# Side-chain requirements of a minibinder against an HTH merR-type domain-containing protein

The target is an HTH merR-type domain-containing protein from Bacillales.

Target sequence: MGNEKLYKIGELAKLADVSPRTIDYYTKLSLIEPERRSDTNYRLYSDETLHRLRRIETMKNEKYTLEEIKVNLQQWSKVTSDDSVTDKLTSLQLHLEQLMKEAKELSPLVQQLKPKQLKKLYHILTQPTAACIEALIVLLGKNPFS

Starting binder sequence: SKRAIFQAGAELLREFLEKFEFVVKLVGDPDPREVEAHANLLRRFGREIGKYVETEEERRELERLLEKLERIVQ

Backbone model:
């Protein structure tokens, strides 16, 4: 491996468009981790952390709680160390949770729907999940699948 | 590792099943062909996860998840 680009907190904050306090907070919550510490004991972060931080901010802007994000990232970090893959799987899982939340809000209205509307509702609620399953089958299945 | 992949896959399968069950119950009488098509995707996903099973405990966990799938589509 060649040299990795490392950032101090101030540089990372500027690149991710967040405050250094946010980086401290996310580090304290173990949402991100420094790659190492410098000779003078300040934290240094990697490009992988920059990508992860941008992803966390996007999910937060989409109303996911930090706890939801943390749980999902921790589950996926046991599968792979690749932050790009972890971020995609986390986004996938959070989209599934959002689908459930929206479906629960529709529950009291279902009695008012006509059969044609119920068929459309089924499609709307299941198609993102079906697409996710298809993608995961490809990911887990190498050529040939296995 | 195979263990880590299995654990993540099984957790995803569990979540997919819970959401599938909820949507089927929410709609009440969805098109059986579409329900079966979605179930087939989940069965395929289960088969892919099965390639990463290394222990009897993991095998039984996958079997329980697939049994839940069959109960949803009964």

All structures and outcomes described here are computational predictions of binding, based on a model's assessment of the interface rather than on measurement.

## The binder's N-terminus and the middle of helix 1

The first trial puts arginine in place of the binder's Lys2, and the design ranks about the same. Neither side chain keeps a lasting contact with the target, so this conservative exchange at the start of helix 1 probably has little to act on. The starting design remains the incumbent, the best design so far and the basis for the next mutation.

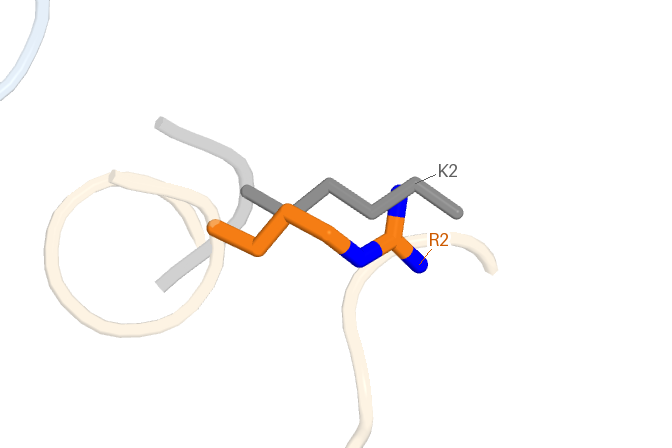
Arginine (orange) in place of binder Lys2 (gray), with no target residue (blue in other close-ups) near enough to be drawn. Throughout, dashed lines are the polar contacts of just the one model drawn; the text follows the consensus of the predictions, so the two can differ.

Leucine in place of Phe16 also leaves the ranking essentially unchanged. The phenylalanine lies against the target's Leu96, Thr129, Ile133 and Leu136, whereas leucine reaches only Ile133, and binder Glu15 stops packing against target Gln93. The lost contacts do not explain the tie, although leucine may preserve enough hydrophobic character to serve. Phe16 is retained.

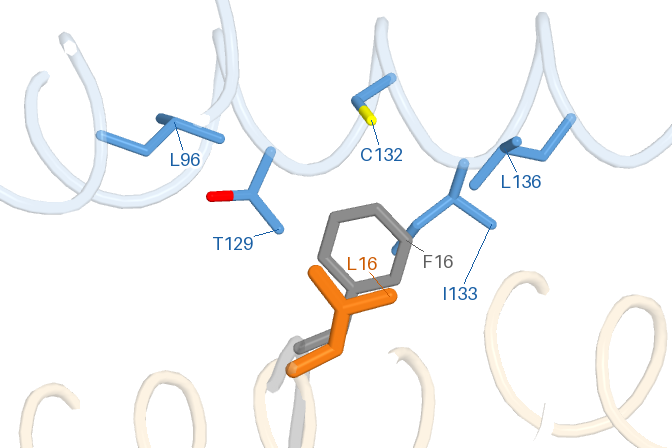
Leucine in place of binder Phe16, beside target Leu96, Thr129, Ile133 and Leu136.

## The C-terminal ends of helices 1 and 2

With isoleucine in place of Tyr52, the design ranks level with the incumbent, which stays. The tyrosine's hydrogen bond to the backbone of target Leu140 disappears, and isoleucine finds no stable partner. Elsewhere, binder Val23 gains target Met100, while binder Ala8 and Glu15 lose their packing against target Trp76 and Gln93, respectively. The hydrogen bond appears dispensable in this background.

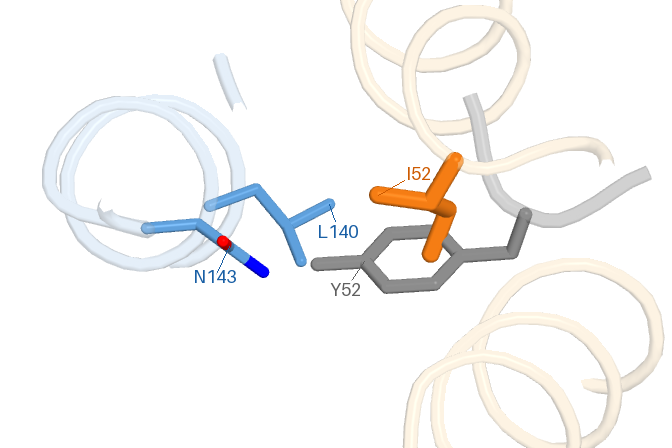
Isoleucine in place of binder Tyr52, near target Leu140 and Asn143.

Glycine in place of Leu26 ranks far worse and is discarded. Near the end of helix 1, the leucine rests on the target's Ala103, Ser107 and Val110, and without it the binder cannot be placed reliably. Glycine both removes a hydrophobic side chain and tends to destabilize a helix, and either effect could contribute.

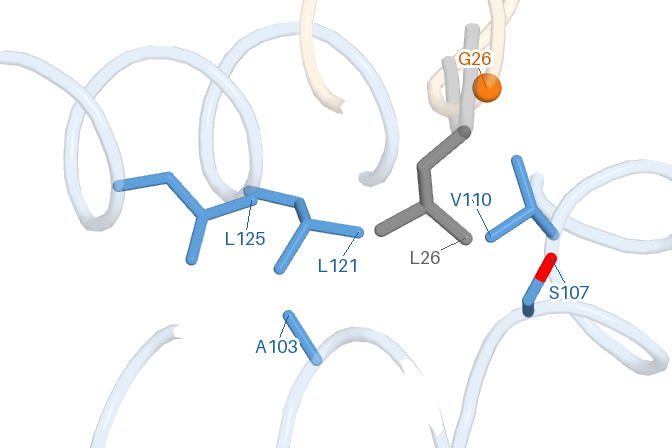
Glycine in place of binder Leu26, facing target Ala103, Ser107 and Val110.

Threonine in place of Lys51 makes no appreciable difference to the ranking and is not adopted. Neither residue engages the target consistently from this position on helix 2, which plausibly accounts for the tolerance.

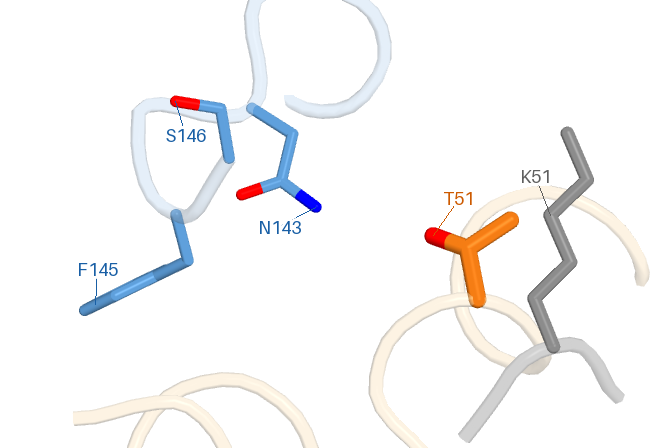
Threonine in place of binder Lys51, with target Asn143, Phe145 and Ser146.

## The contact face of helix 2

A trial combining valine in place of Leu41 with glycine in place of Phe45 ranks far worse. In the incumbent, Leu41 meets target Ala130 and Glu134, and Phe45 covers a hydrophobic patch formed by target Ile133, Leu136, Ile137 and Leu140. The variant has no dependable bound arrangement and is rejected. Losing the ring is a plausible cause, but valine is also shorter and less suited to a helix than leucine, and the effects cannot be separated.

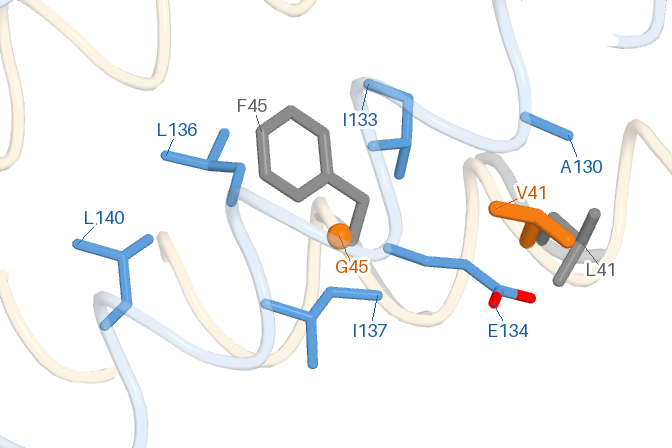
Valine in place of binder Leu41 and glycine in place of Phe45, opposite target Ala130, Ile133, Glu134, Leu136, Ile137 and Leu140.

The design likewise ranks far worse with isoleucine in place of Arg44 and leucine in place of Glu48. Both original residues lean on target Ile137, and Glu48 also reaches target Leu140. Hydrophobic replacements might seem to suit these partners, yet the predicted complex becomes uncertain. The charged pair, about a helical turn apart, may stabilize helix 2 or suit a partly exposed rim. Neither mutation is kept.

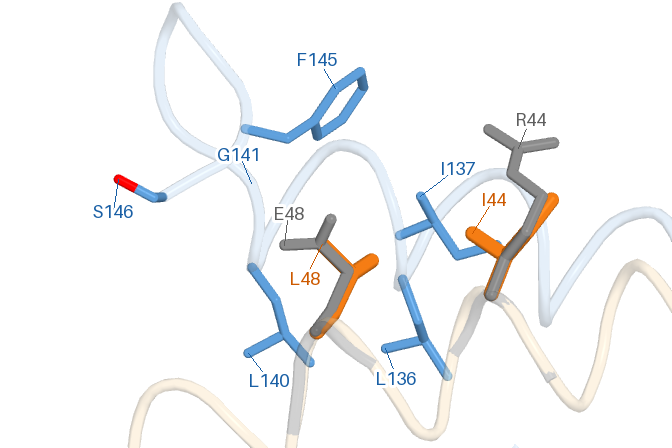
Isoleucine in place of binder Arg44 and leucine in place of Glu48, laid onto the earlier design's pose near target Leu136, Ile137 and Leu140.

Glutamate in place of Phe45 ranks far worse, so the starting design still stands. The ring's contacts with target Ile133, Leu136, Ile137 and Leu140 give way to a complex that cannot be modelled with confidence. This single mutation implicates position 45 directly, probably because burying a carboxylate among aliphatic side chains costs hydration and offers no compensating partner.

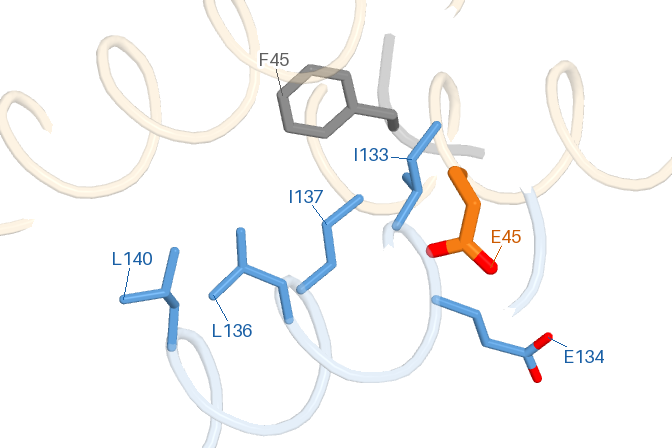
Glutamate in place of binder Phe45, among target Ile133, Leu136, Ile137 and Leu140.

## The central face of helix 1 and the interface edges

With tyrosine in place of Lys19, the design ranks far better and becomes the incumbent. Lysine lies along target Leu96 and Met100. Tyrosine keeps Met100, adds target Leu99, Leu125 and Thr129, and hydrogen bonds to the backbone of Leu125. The gain probably arises because the ring spans nonpolar surfaces on two target helices while its hydroxyl finds a polar partner.

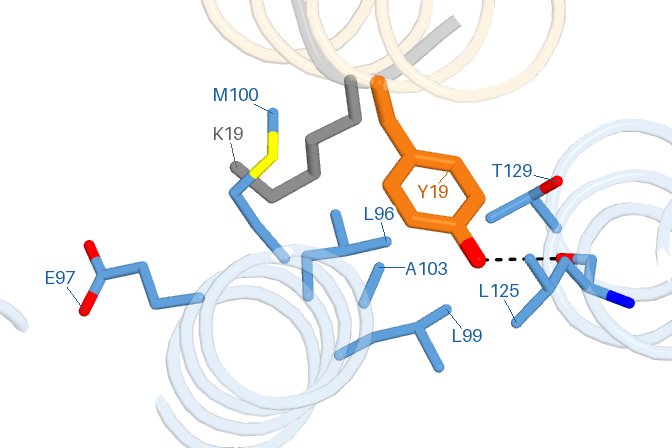
Tyrosine in place of binder Lys19, surrounded by target Leu96, Leu99, Met100, Leu125 and Thr129.

Alanine in place of Glu15, together with histidine in place of Phe22, ranks better. Alanine gives up the glutamate's hydrogen bond and packing with target Gln93, but touches target Leu96 and removes a negative charge near target Glu97. Histidine preserves the phenylalanine's contacts with target Met100, Ala103 and Lys104 and adds a hydrogen bond to the Ala103 backbone. Meanwhile, binder Ala8 gains target Leu89, binder Leu12 loses target Trp76, and binder Glu18 comes close to Glu97. Relief of repulsion at position 15 and the new hydrogen bond could each help, but neither is isolated. Both mutations join Tyr19 in the incumbent.

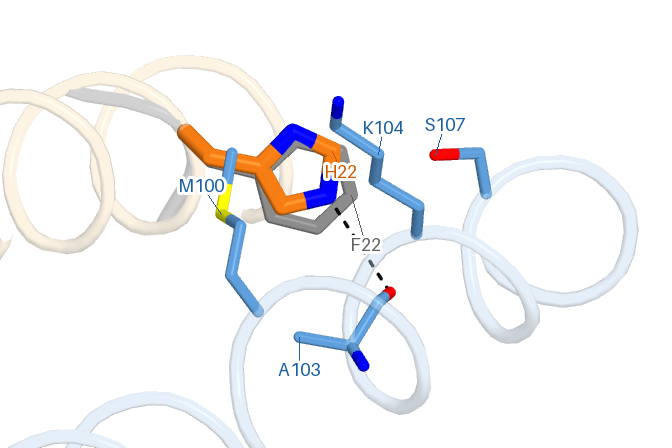
Histidine in place of binder Phe22, with the old binder laid onto the new pose beside target Met100, Ala103, Lys104 and Ser107.

Pairing methionine in place of Glu18 with isoleucine in place of Tyr52 gives a design that ranks far worse and is dropped. The mutations remove the like charge near target Glu97 and the side chain that bonds to the backbone of target Leu140, and no trustworthy placement results. The earlier tolerance of Ile52 casts suspicion on Met18 or on the combination, although the background has since changed. The contacts do not explain so large a loss.

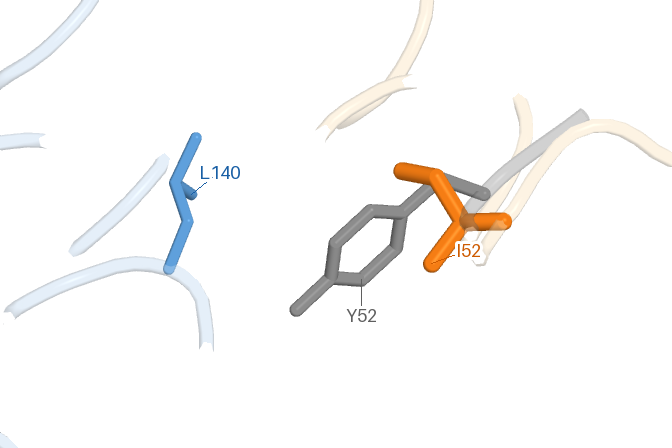
Isoleucine in place of binder Tyr52, laid onto the earlier design's pose next to target Leu140.

Leucine in place of Ala4 with phenylalanine in place of Tyr19 ranks worse, and the incumbent holds. Ala4 only grazes target Thr86, whereas leucine settles against target Thr80. Phenylalanine retains target Leu99, Met100, Leu125 and Thr129 and trades Leu96 for Ala103, but cannot make the hydrogen bond to Leu125. Binder Glu18 also leaves the vicinity of target Glu97. The missing hydroxyl is a reasonable explanation, though Leu4 may share responsibility.

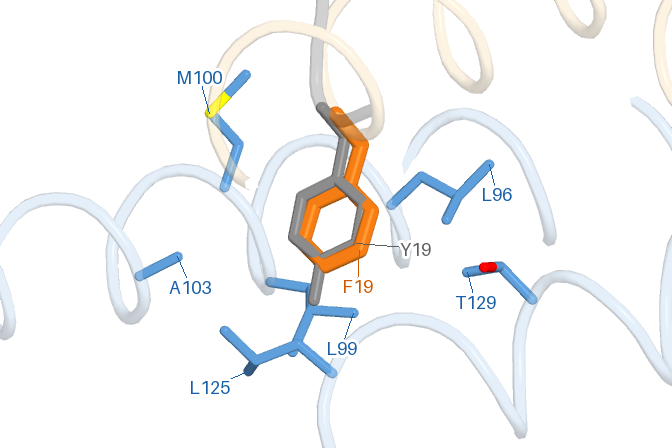
Phenylalanine in place of binder Tyr19, with target Leu96, Leu99, Met100, Ala103, Leu125 and Thr129.

The ranking is much the same with lysine in place of Arg47, and the arginine stays. This helix 2 mutation conserves the positive charge, and neither side chain has a persistent partner on the target.

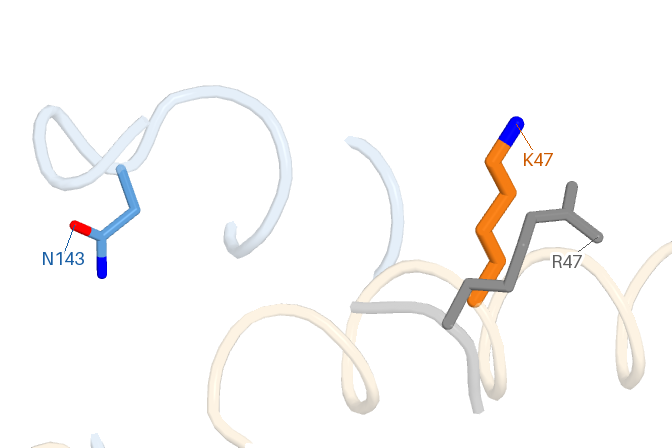
Lysine in place of binder Arg47, near target Asn143.

## Packing along helix 1 and the rim of helix 2

Leucine in place of His22 ranks worse and is set aside. It still meets target Ala103 and Lys104, but loses Met100 and the backbone hydrogen bond. Contacts also shift along the helix: binder Ile5 gains target Phe145, binder Val23 gains target Thr126, binder Leu12 exchanges target Leu92 for Trp76, and binder Ala8 loses target Leu89. A flat ring able to hydrogen bond seems to suit this site better than a branched aliphatic group.

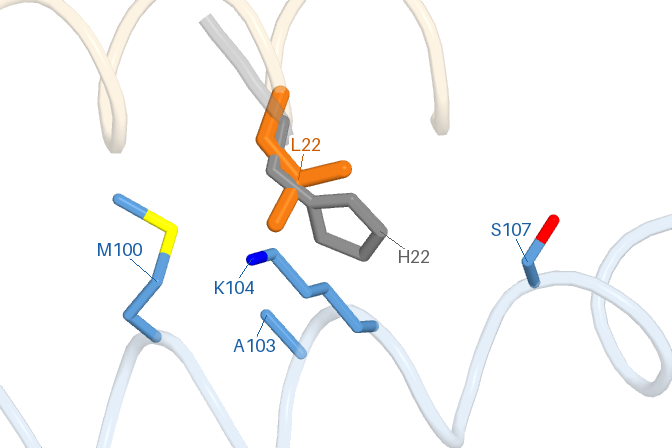
Leucine in place of binder His22, against target Met100, Ala103, Lys104 and Ser107.

With tyrosine in place of Leu12, the design ranks worse. The incumbent's leucine sits among target Leu89, Leu92, Gln93 and Leu136. Tyrosine replaces the Leu89 packing with a hydrogen bond to its backbone and adds target Trp76 and Leu96, while binder Ala8 also loses Leu89. Despite the added contacts, the larger ring may disturb the seating of helix 1. Leu12 is kept.

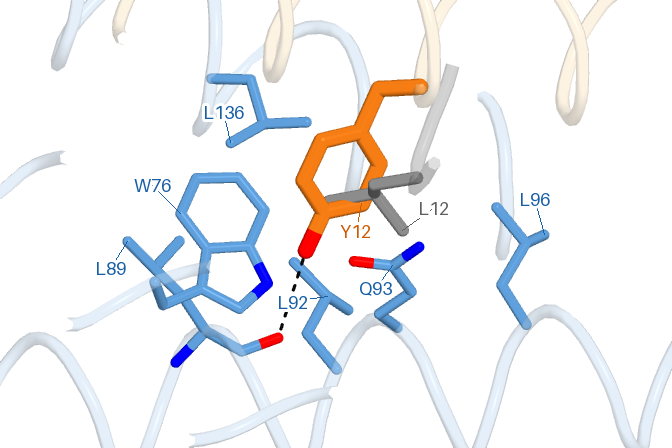
Tyrosine in place of binder Leu12, amid target Trp76, Leu89, Leu92, Gln93, Leu96 and Leu136.

Glutamine in place of Ala15 also ranks worse, leaving the incumbent unchanged. It maintains the contact with target Leu96 and extends to Gln93, and binder Ile5 picks up target Phe145. These contacts offer no clear cause. Since glutamine is uncharged, the result suggests that alanine's small size or strong helix preference matters beyond simply avoiding repulsion.

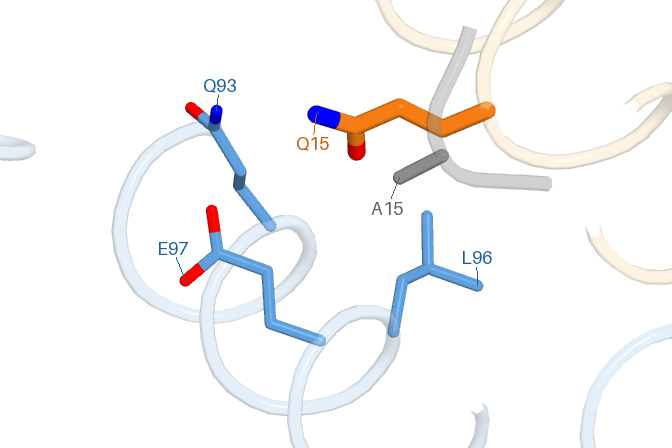
Glutamine in place of binder Ala15, alongside target Gln93, Leu96 and Glu97.

A design with phenylalanine in place of Leu26 and glutamate in place of Arg44 ranks far worse and is not carried forward. Phenylalanine keeps the leucine's current target partners, Leu106, Ser107 and Val110, and adds Leu121 and Leu125. Glutamate, like arginine, touches target Ile137. However, binder His22 loses its hydrogen bond to target Ala103, and binder Leu12 loses target Leu136. The ring may displace helix 1, or Glu44 may repel the binder's own Glu48; the trial cannot distinguish these possibilities.

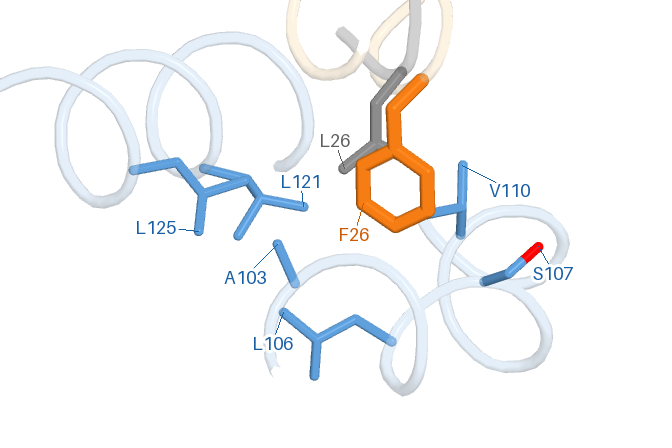
Phenylalanine in place of binder Leu26, near target Leu106, Ser107, Val110, Leu121 and Leu125.

Tryptophan in place of Phe16 ranks far worse and is rejected. Both rings contact target Leu96, Thr129, Cys132, Ile133 and Leu136, but binder Leu12 now loses Leu136, and binder Glu34 loses its hydrogen bond to target His123. Given the earlier tolerance of leucine here, excess bulk that shifts the binder is a plausible cause. As in the four preceding trials, binder Glu18 moves away from target Glu97 without rescuing the ranking.

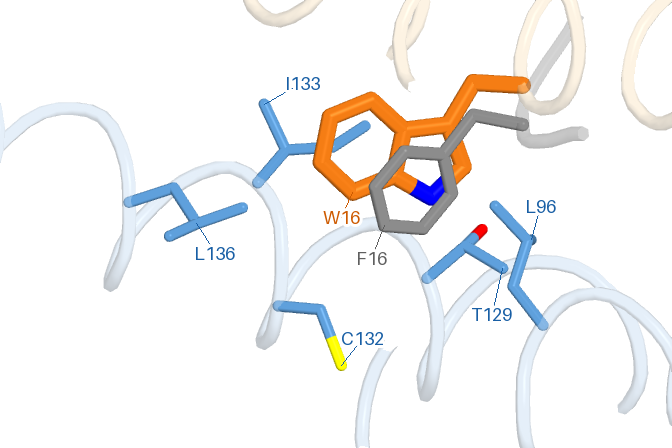
Tryptophan in place of binder Phe16, with target Leu96, Thr129, Cys132, Ile133 and Leu136.

## The interface as a whole

The best design overall carries alanine in place of Glu15, tyrosine in place of Lys19 and histidine in place of Phe22. It ranks far better than the starting design, and its interface is predicted with confidence.

Final binder sequence: SKRAIFQAGAELLRAFLEYFEHVVKLVGDPDPREVEAHANLLRRFGREIGKYVETEEERRELERLLEKLERIVQ

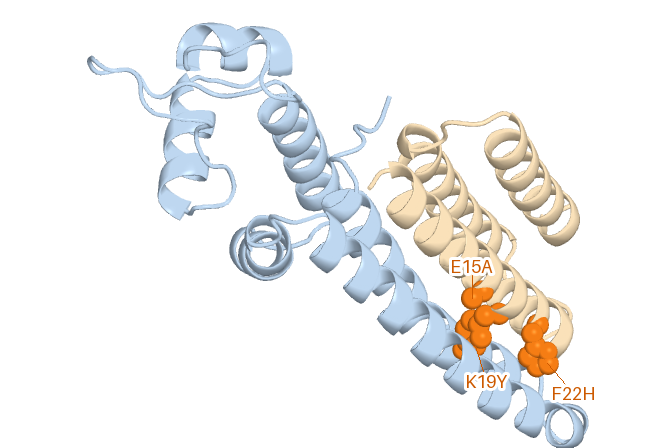
The final complex, with the target in pale blue, the binder in pale orange and the side chains that differ from the start as orange spheres.

The predictions favor a largely hydrophobic face on binder helices 1 and 2, supplemented by rings that hydrogen bond to the target's backbone. The clearest preference is for tyrosine at binder position 19, bridging target Met100 and Leu125. Around it, helix 1 fares best with leucine at 12 and 26, a small residue at 15, histidine at 22, and a hydrophobic side chain no larger than phenylalanine at 16. On helix 2, the predictions favor keeping Phe45 over the target patch of Ile133, Leu136 and Leu140, flanked by binder Leu41 and the charged Arg44 and Glu48, although these flanking residues are tested only in paired mutations.

The changes to avoid are a negative charge at binder position 45, glycine at 26 and probably at 45, and larger side chains at 12, 15 and 16, even where they add contacts. Replacing Glu18 and Tyr52 together is also disfavored, while the mutations tried at 2, 47 and 51, which lack lasting target contacts, leave predicted binding about where it is.